Fitting a minibinder to a peroxidase-related enzyme

A surface that mixes acidic side chains, hydrophobic groups and exposed loop backbone poses a chemical problem: a binder has to cover the greasy parts without stranding the polar ones away from water. The site on this target, a peroxidase-related enzyme, was such a surface, and the binder was a helical protein of 72 residues. None of these binders was made or tested, so all structures and binding effects are predictions.

Target sequence: MARVSLVKLEQVDDVIIKDIFDWVTEMEGAVPNHFFVELNFPEFMKAKLGATKVLWSMGELTMPEIQHIGIIVSKHNGCPYCTGAFCTILNYGLQTDEEYVKAFAEKELEVIENQRLKTILEFAVKANLSPKEITDADVEGLRKLGFTDKGIVQIIHVVSDFAAYNRLNLALNTDYDYRDTWREMSFKWSNKSGEPEGDNTRGVLPN

Starting binder: DREAWRRLPRRVRFRIFFLRNRRTILNADDESVQQVMADFKDLFFDYAKEAGLRDMTPIQQVARIRELAREA

Predicted structure:
């Protein structure tokens, strides 16, 4: 059970919030519980989702690249809710093959052959876990792919934006409402023993 | 009316988008076109794969949208 109330859309008379719900419905097929949690602080929800909209629609990353970052960051932070959300967007919203999304969610970089995407994801994982250990060589690796300072800053903000959603849903125990397929992938990464496997994996019990 | 907009076929929504924004698409800078596209996110999210936009950066998408606007 979520640790805060779920605020219903009918209790909100705000066109910007209704536009957010339309945007989410296009990406995910429905409005998930996360947004009814966010509605407890509607002024910040509008600002936060407005910032997310900019991160996803401008700059130097493609939508599939952004959702791959979302999946891998969410798994490493042990957020089954967010892992399910971004798997849903990559599969449903971006029409990406279900077996591929399952393979990536499970095996991460092992299934990534595109060098640009692999380099982005290596950087994103490091930035999420150990931002103080990012080196000039790491940044130069991105420049060799054609990223400018704008794109490098964008990647860091994308990582941070996903991590903020991870913290919200983990701390407030948002009830999982995506397909069980994506929940099972996240559960495998959470490891029931409570010991992490591989870099930055954290054990989180299912809600 | 937002519900009326969403009921329109995707092709019709694209036609309205181009009719309303042609001057900006063809004549303004890349950032202005990116902002117009961001304001029409529902349309571009649905259409992105069919128009080949899904796997493009926003700058590449601007170039493609300008091509489509010239053809229309």
């Amino acid at each position: 059970m979520a640790r805060v109330s779920l605020v219903k859309l009918e209790q909100v008379d705000d066109v910007i919030i209704k536009d957010i719900f339309d945007w989410v419905t296009e990406m995910e097929g429905a409005v998930p519980n996360h947004f009814f949690v966010e509605l407890n602080f509607p002024e910040f929800m509008k600002a936060k989702l407005g910032a997310t909209k900019v991160l996803w629609s401008m700059g130097e990353l493609t939508m599939p690249e952004i959702q791959h970052i979302g999946i891998i960051v969410s798994k490493h932070n042990g957020c089954p809710y967010c892992t399910g959300a971004f798997c849903t967007i990559l599969n449903y919203g971006l029409q990406t093959d279900e077996e591929y999304v399952k393979a990536f969610a499970e095996k991460e970089l092992e299934v990534i052959e595109n060098q640009r995407l692999k380099t982005i994801l290596e950087f994103a994982v490091k930035a999420n876990l150990s931002p103080k250990e990012i080196t000039d060589a790491d940044v130069e690796g991105l420049r060799k792919l054609g990223f400018t300072d704008k794109g490098i800053v964008q990647i860091i903000h994308v990582v941070s934006d996903f991590a903020a959603y991870n913290r919200l849903n983990l701390a407030l125990n948002t009830d999982y409402d995506y397909r069980d397929t994506w929940r099972e992938m996240s559960f495998k990464w959470s490891n029931k023993s409570g010991e992490p496997e591989g870099d930055n994996t954290r054990g989180v019990l299912p809600n | 009316d937002r519900e009326a907009w969403r009921r329109l076929p995707r092709r019709v929504r694209f036609r309205i988008f181009f009719l309303r924004n042609r001057r900006t698409i063809l004549n303004a800078d890349d950032e202005s076109v990116q902002q117009v596209m961001a304001d029409f996110k529902d349309l571009f999210f649905d259409y992105a794969k069919e128009a080949g936009l899904r796997d493009m950066t926003p700058i590449q998408q601007v170039a493609r949208i300008r091509e489509l606007a010239r053809e229309a």

Each step was compared with the parent sequence, the best design up to that point.

Step 1, K41L in the binder's third helix, ranked lower than the start. It traded a positive charge for a hydrophobic side chain, but neither version was placed reliably on the target, so contacts could not explain the result.

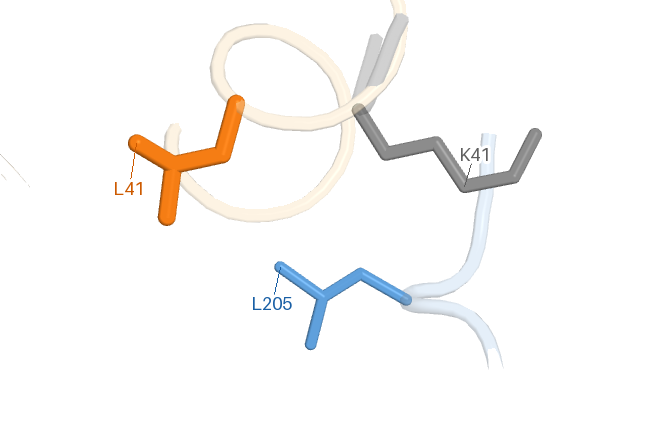
K41L near target Leu205, with the old binder laid onto the new pose, the old side chain gray, the new one orange and the target residue blue. Here and below, any dashes link polar atoms that lie close in one sampled model; some don't hold up in repeat predictions, and the text doesn't count them.

Step 2, D42V, was disfavored by the calculation. Replacing this third-helix acid with a branched hydrocarbon left the binder's position unresolved.

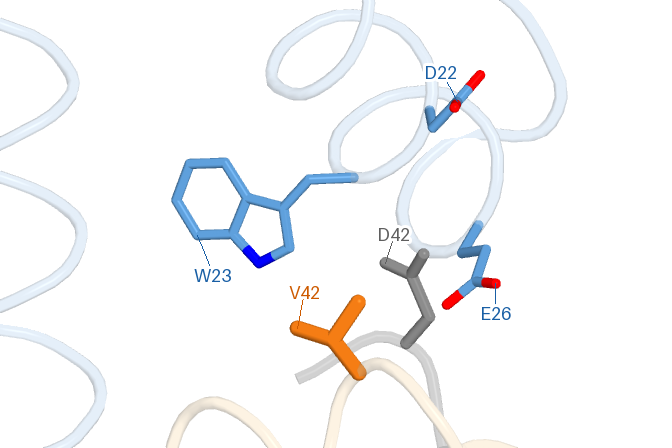
D42V beside target Asp22, Trp23 and Glu26.

With F45Y, step 3 was expected to give a weaker binder. The mutation added a hydroxyl to a ring on the same helix, again with no dependable complex to interpret.

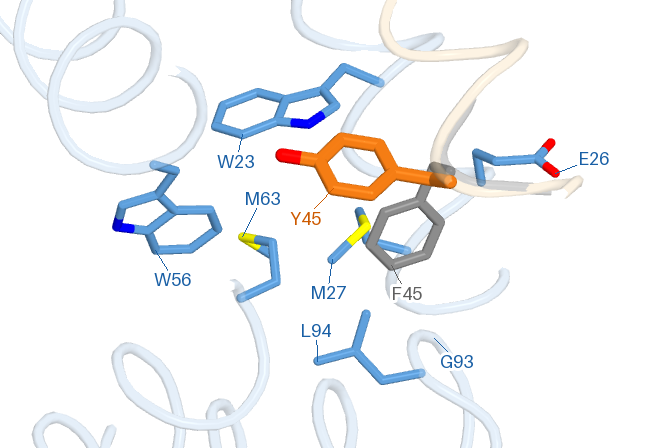
F45Y among target Trp23, Met27, Trp56, Met63 and Leu94.

Step 4, D55S, ranked lower. It removed a charge from the loop after the third helix, and the binding mode remained uncertain.

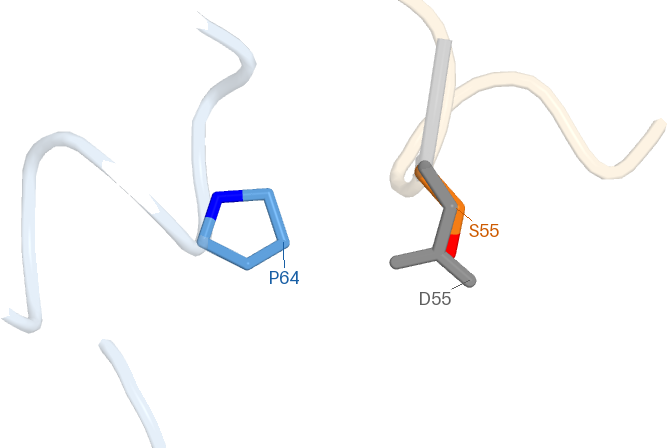
D55S near target Pro64.

Step 5, D46H in the third helix, ranked far higher and became the parent sequence. The binder now took a well-defined position, with His46 lying against target Glu26 and Tyr92 and hydrogen bonding to the backbone of Glu26. The old aspartate had probably been repelled by that glutamate, which a largely neutral ring could approach.

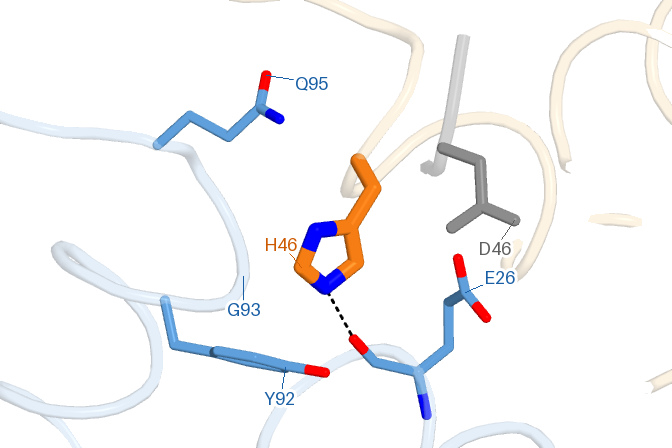
D46H with target Glu26, Tyr92, Gly93 and Gln95.

The calculation disfavored step 6, R2D in the first helix. Binder Arg2 had formed salt bridges with target Asp19 and Asp22, whereas aspartate only grazed target Val15. Reversing the charge likely turned attraction to this acidic patch into repulsion.

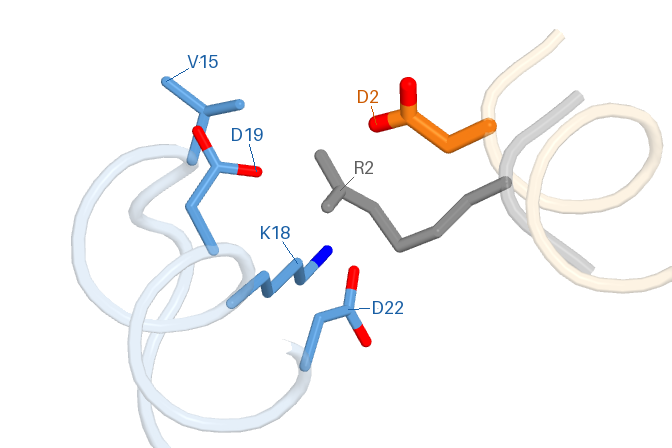
R2D facing target Val15, Lys18, Asp19 and Asp22.

Step 7, A38Y in the third helix, ranked about level with the parent sequence and was not kept. Alanine had hardly reached the target, while tyrosine rested on target Lys53, Val54, Ser57 and Met58, and its backbone hydrogen bonded to Lys53. The extra contact brought no clear predicted benefit.

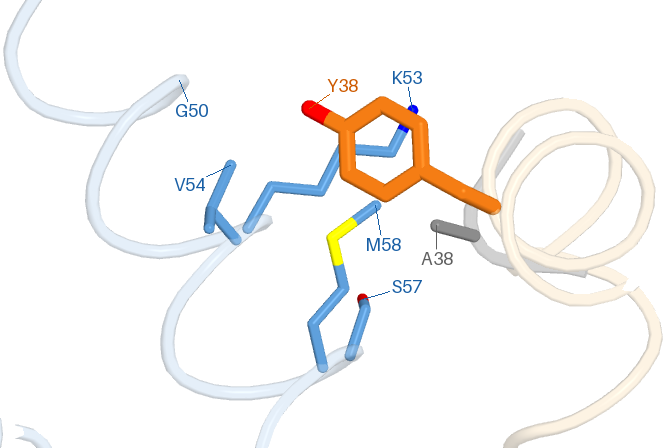
A38Y beside target Lys53, Val54, Ser57 and Met58.

Step 8 combined D42G and H46R and was favored, so both were carried forward. Binder Asp42 had held its negative charge close to target Glu26, and glycine removed that charge, only brushing Glu26 and Trp23. Binder Arg46 still lay against target Glu26 and Tyr92, and now hydrogen bonded to the backbone of Tyr92 and, main chain to main chain, with Gly93. Less repulsion or the new bonds may have helped, but neither mutation was tried alone. Removing the acid with valine had not helped the starting design.

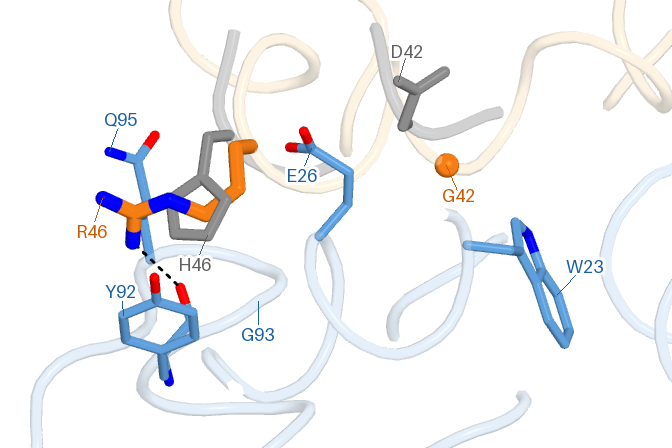
D42G and H46R with target Trp23, Glu26, Tyr92, Gly93 and Gln95.

Step 9, D55P, ranked far lower. The loop aspartate had only skimmed target Thr62 and Pro64, yet with proline the binder could no longer be placed reliably. Proline's constrained backbone may have distorted the loop.

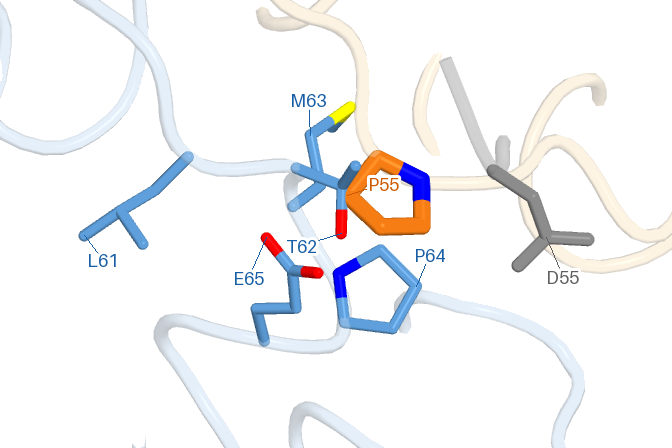
D55P laid onto the earlier design's pose, near target Thr62, Met63 and Pro64.

D55L, in step 10, was expected to make a much weaker binder. It too left the complex undefined, so proline's rigidity could not be the whole explanation. Aspartate often stabilizes turns by bonding to nearby backbone, which a leucine side chain cannot do.

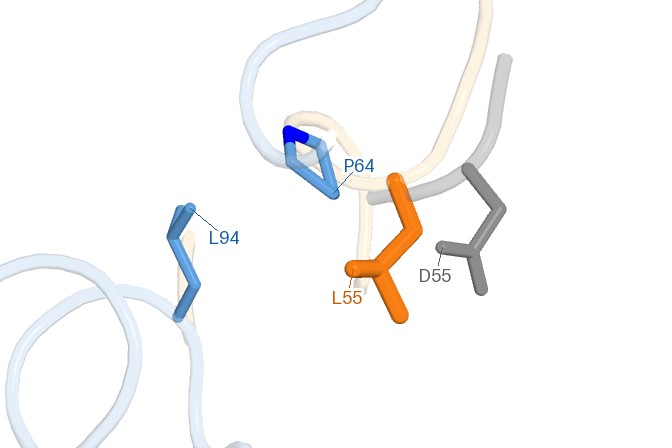
D55L near target Pro64 and Leu94.

Step 11, R54D in the same loop, was strongly disfavored. Arginine had leaned on target Pro64 and hydrogen bonded to Thr96 and the backbone of Leu94. Aspartate kept no lasting contact, probably because it was too short and could not donate those bonds. Binder Phe45 also lost its packing on target Ile89, Gly93 and Leu94 and met Trp23 instead.

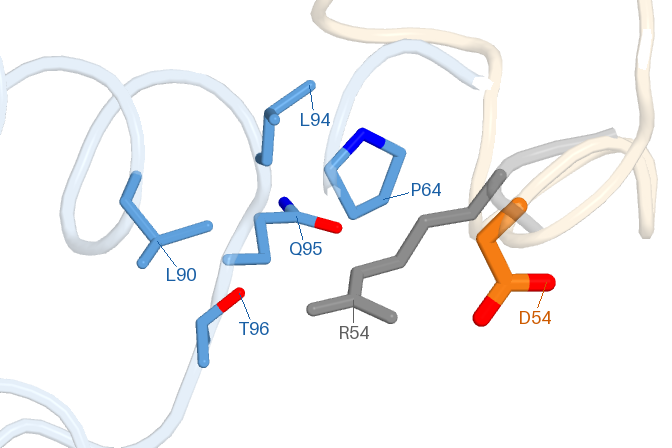
R54D with target Pro64, Leu94, Gln95 and Thr96.

Step 12, D55N, ranked lower. Asparagine kept the same faint contact with target Thr62 and Pro64, although binder Arg46 stopped packing against target Gly93. The penalty was milder than for proline or leucine, suggesting that aspartate's shape and charge both mattered to the loop.

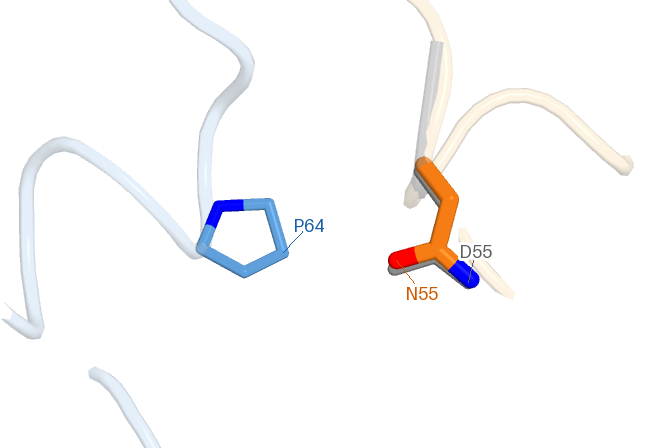
D55N near target Pro64.

Step 13, F44L in the third helix, was strongly favored and gave the next parent sequence. Neither side chain did much directly: phenylalanine had brushed target Met63, and leucine brushed Glu26. Elsewhere, binder Lys41 gained packing on Met63, and binder Phe45 settled against Glu26, hydrogen bonding to it through its own backbone. Some contacts with target Trp56, Ser57 and Met58 were lost. The smaller residue may have let the helix reseat, though its own contacts did not explain so large an effect.

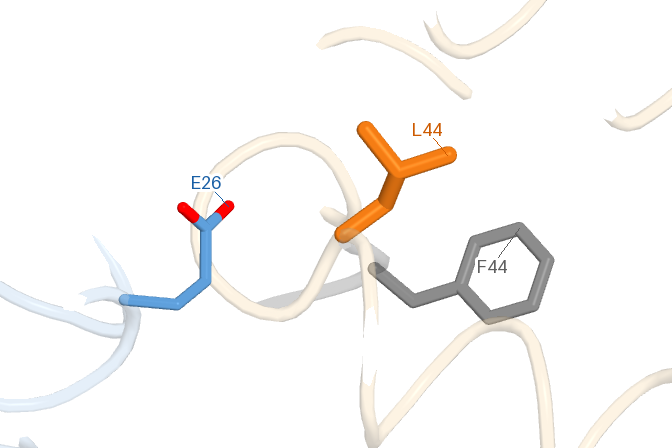
F44L near target Glu26.

Step 14 paired R2N with R54L and ranked far lower. Binder Asn2 lost the salt bridges to target Asp19 and Asp22. Binder Leu54 packed against target Met63 and Leu94 and formed a main-chain hydrogen bond with Met63, but gave up arginine's bonds to Leu94 and Thr96. Both positions had been sensitive before, so either or both could have caused the drop.

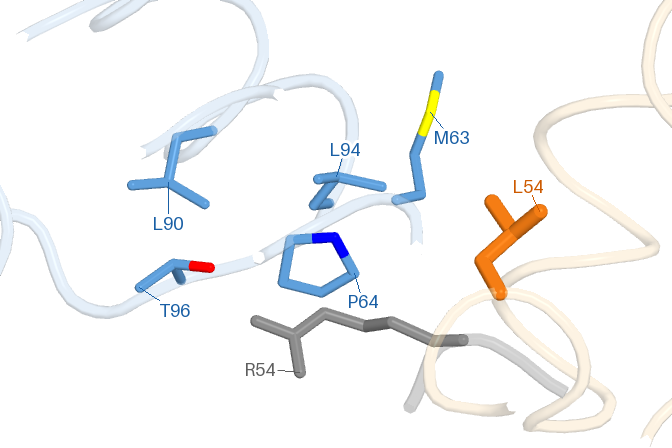
R54L among target Met63, Pro64, Leu94 and Thr96.

For step 15, P58M in the fourth helix, a much weaker binder was expected. Proline had fitted against the target loop at Met58, Gly59 and Glu60. The binder's new methionine touched target Ser57 in place of Glu60, and binder Phe45 and Lys49 lost their hydrogen bonds to the target. A compact, rigid ring probably suited this close approach better than a long, flexible chain.

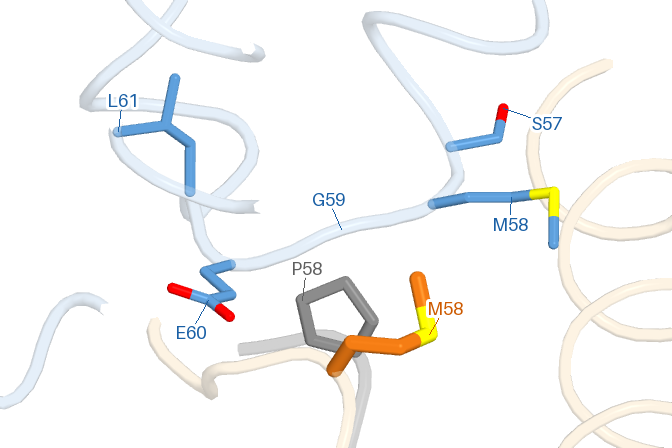
P58M against target Ser57, Met58, Gly59 and Glu60.

Step 16, F45S, ranked far lower. Phenylalanine had spanned target Glu26, Met27, Met63, Ile89, Gly93 and Leu94, while serine made only glancing contacts. The small polar group presumably left this largely hydrophobic patch uncovered. Tyrosine's earlier result also fitted a preference for a nonpolar ring, although it came without a reliable structure.

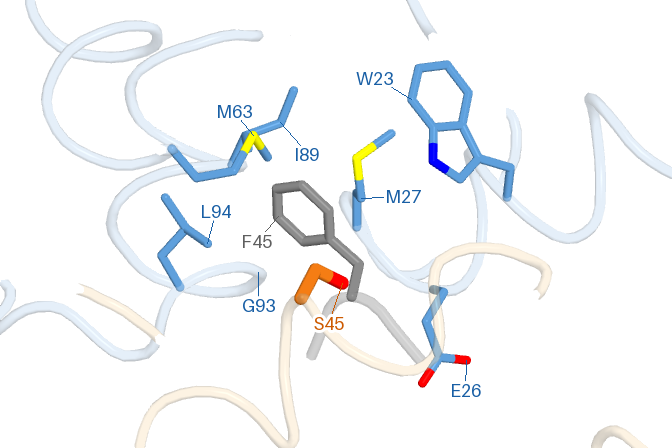
F45S among target Glu26, Met27, Met63, Ile89, Gly93 and Leu94.

Step 17, L43Y with K49I in the third helix, was heavily disfavored. Binder position 43 stayed marginal, grazing target Asp22 instead of Glu26. Binder Ile49 packed against target Leu94 and Gln95 but could not replace lysine's hydrogen bond to the Gln95 backbone, and binder Lys41 and Phe45 lost contacts too. The missing bond was a plausible cause, but the two mutations were not separated.

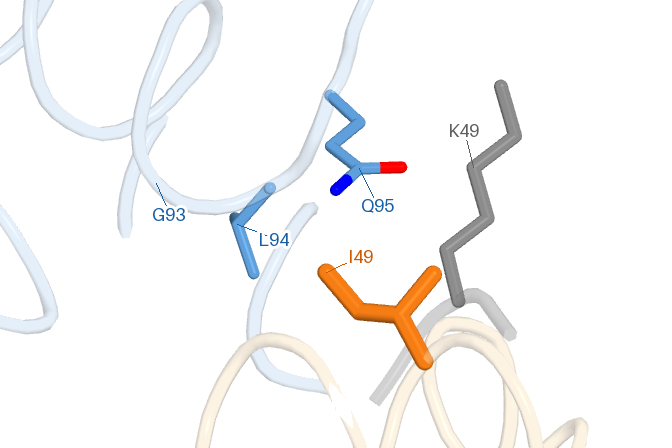
K49I beside target Gly93, Leu94 and Gln95.

The best design was the one from step 13, which differed from the start by D42G, F44L and D46R. It ranked far higher than the start and had a confidently predicted interface.

Final binder: DREAWRRLPRRVRFRIFFLRNRRTILNADDESVQQVMADFKGLLFRYAKEAGLRDMTPIQQVARIRELAREA

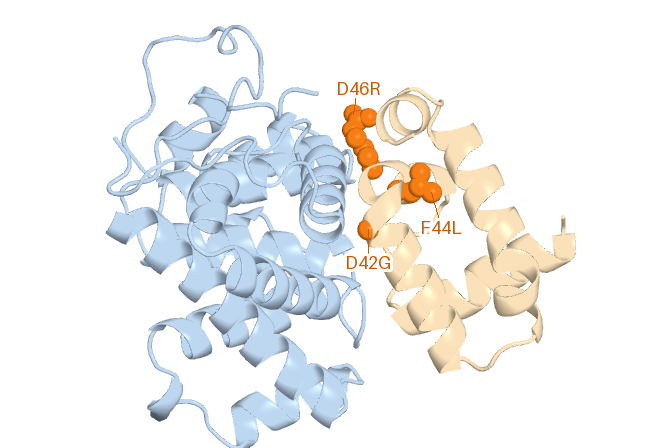
The final complex, with the target pale blue, the binder pale orange and the changes D42G, F44L and D46R as orange spheres.

The predictions favored a nonpolar aromatic ring at binder position 45, covering target Met27, Met63, Ile89 and Leu94, with positive side chains around it. Binder Arg2 and Arg6 paired with the acidic patch at target Asp19 and Asp22, and binder Arg10 and Arg13 with target Glu26, although of these arginines only Arg2 was varied. Long hydrogen bond donors at binder positions 41, 46, 49 and 54 reached the target backbone at Ser57, Tyr92, Gln95 and Leu94, respectively.

The calculation also preferred the binder's compact Pro58 against the target loop, along with Leu44 and Asp55, which scarcely met the target. It argued against acids facing the target's acidic helix, a small polar residue over the hydrophobic patch, and designs that traded the long donors for hydrophobic side chains.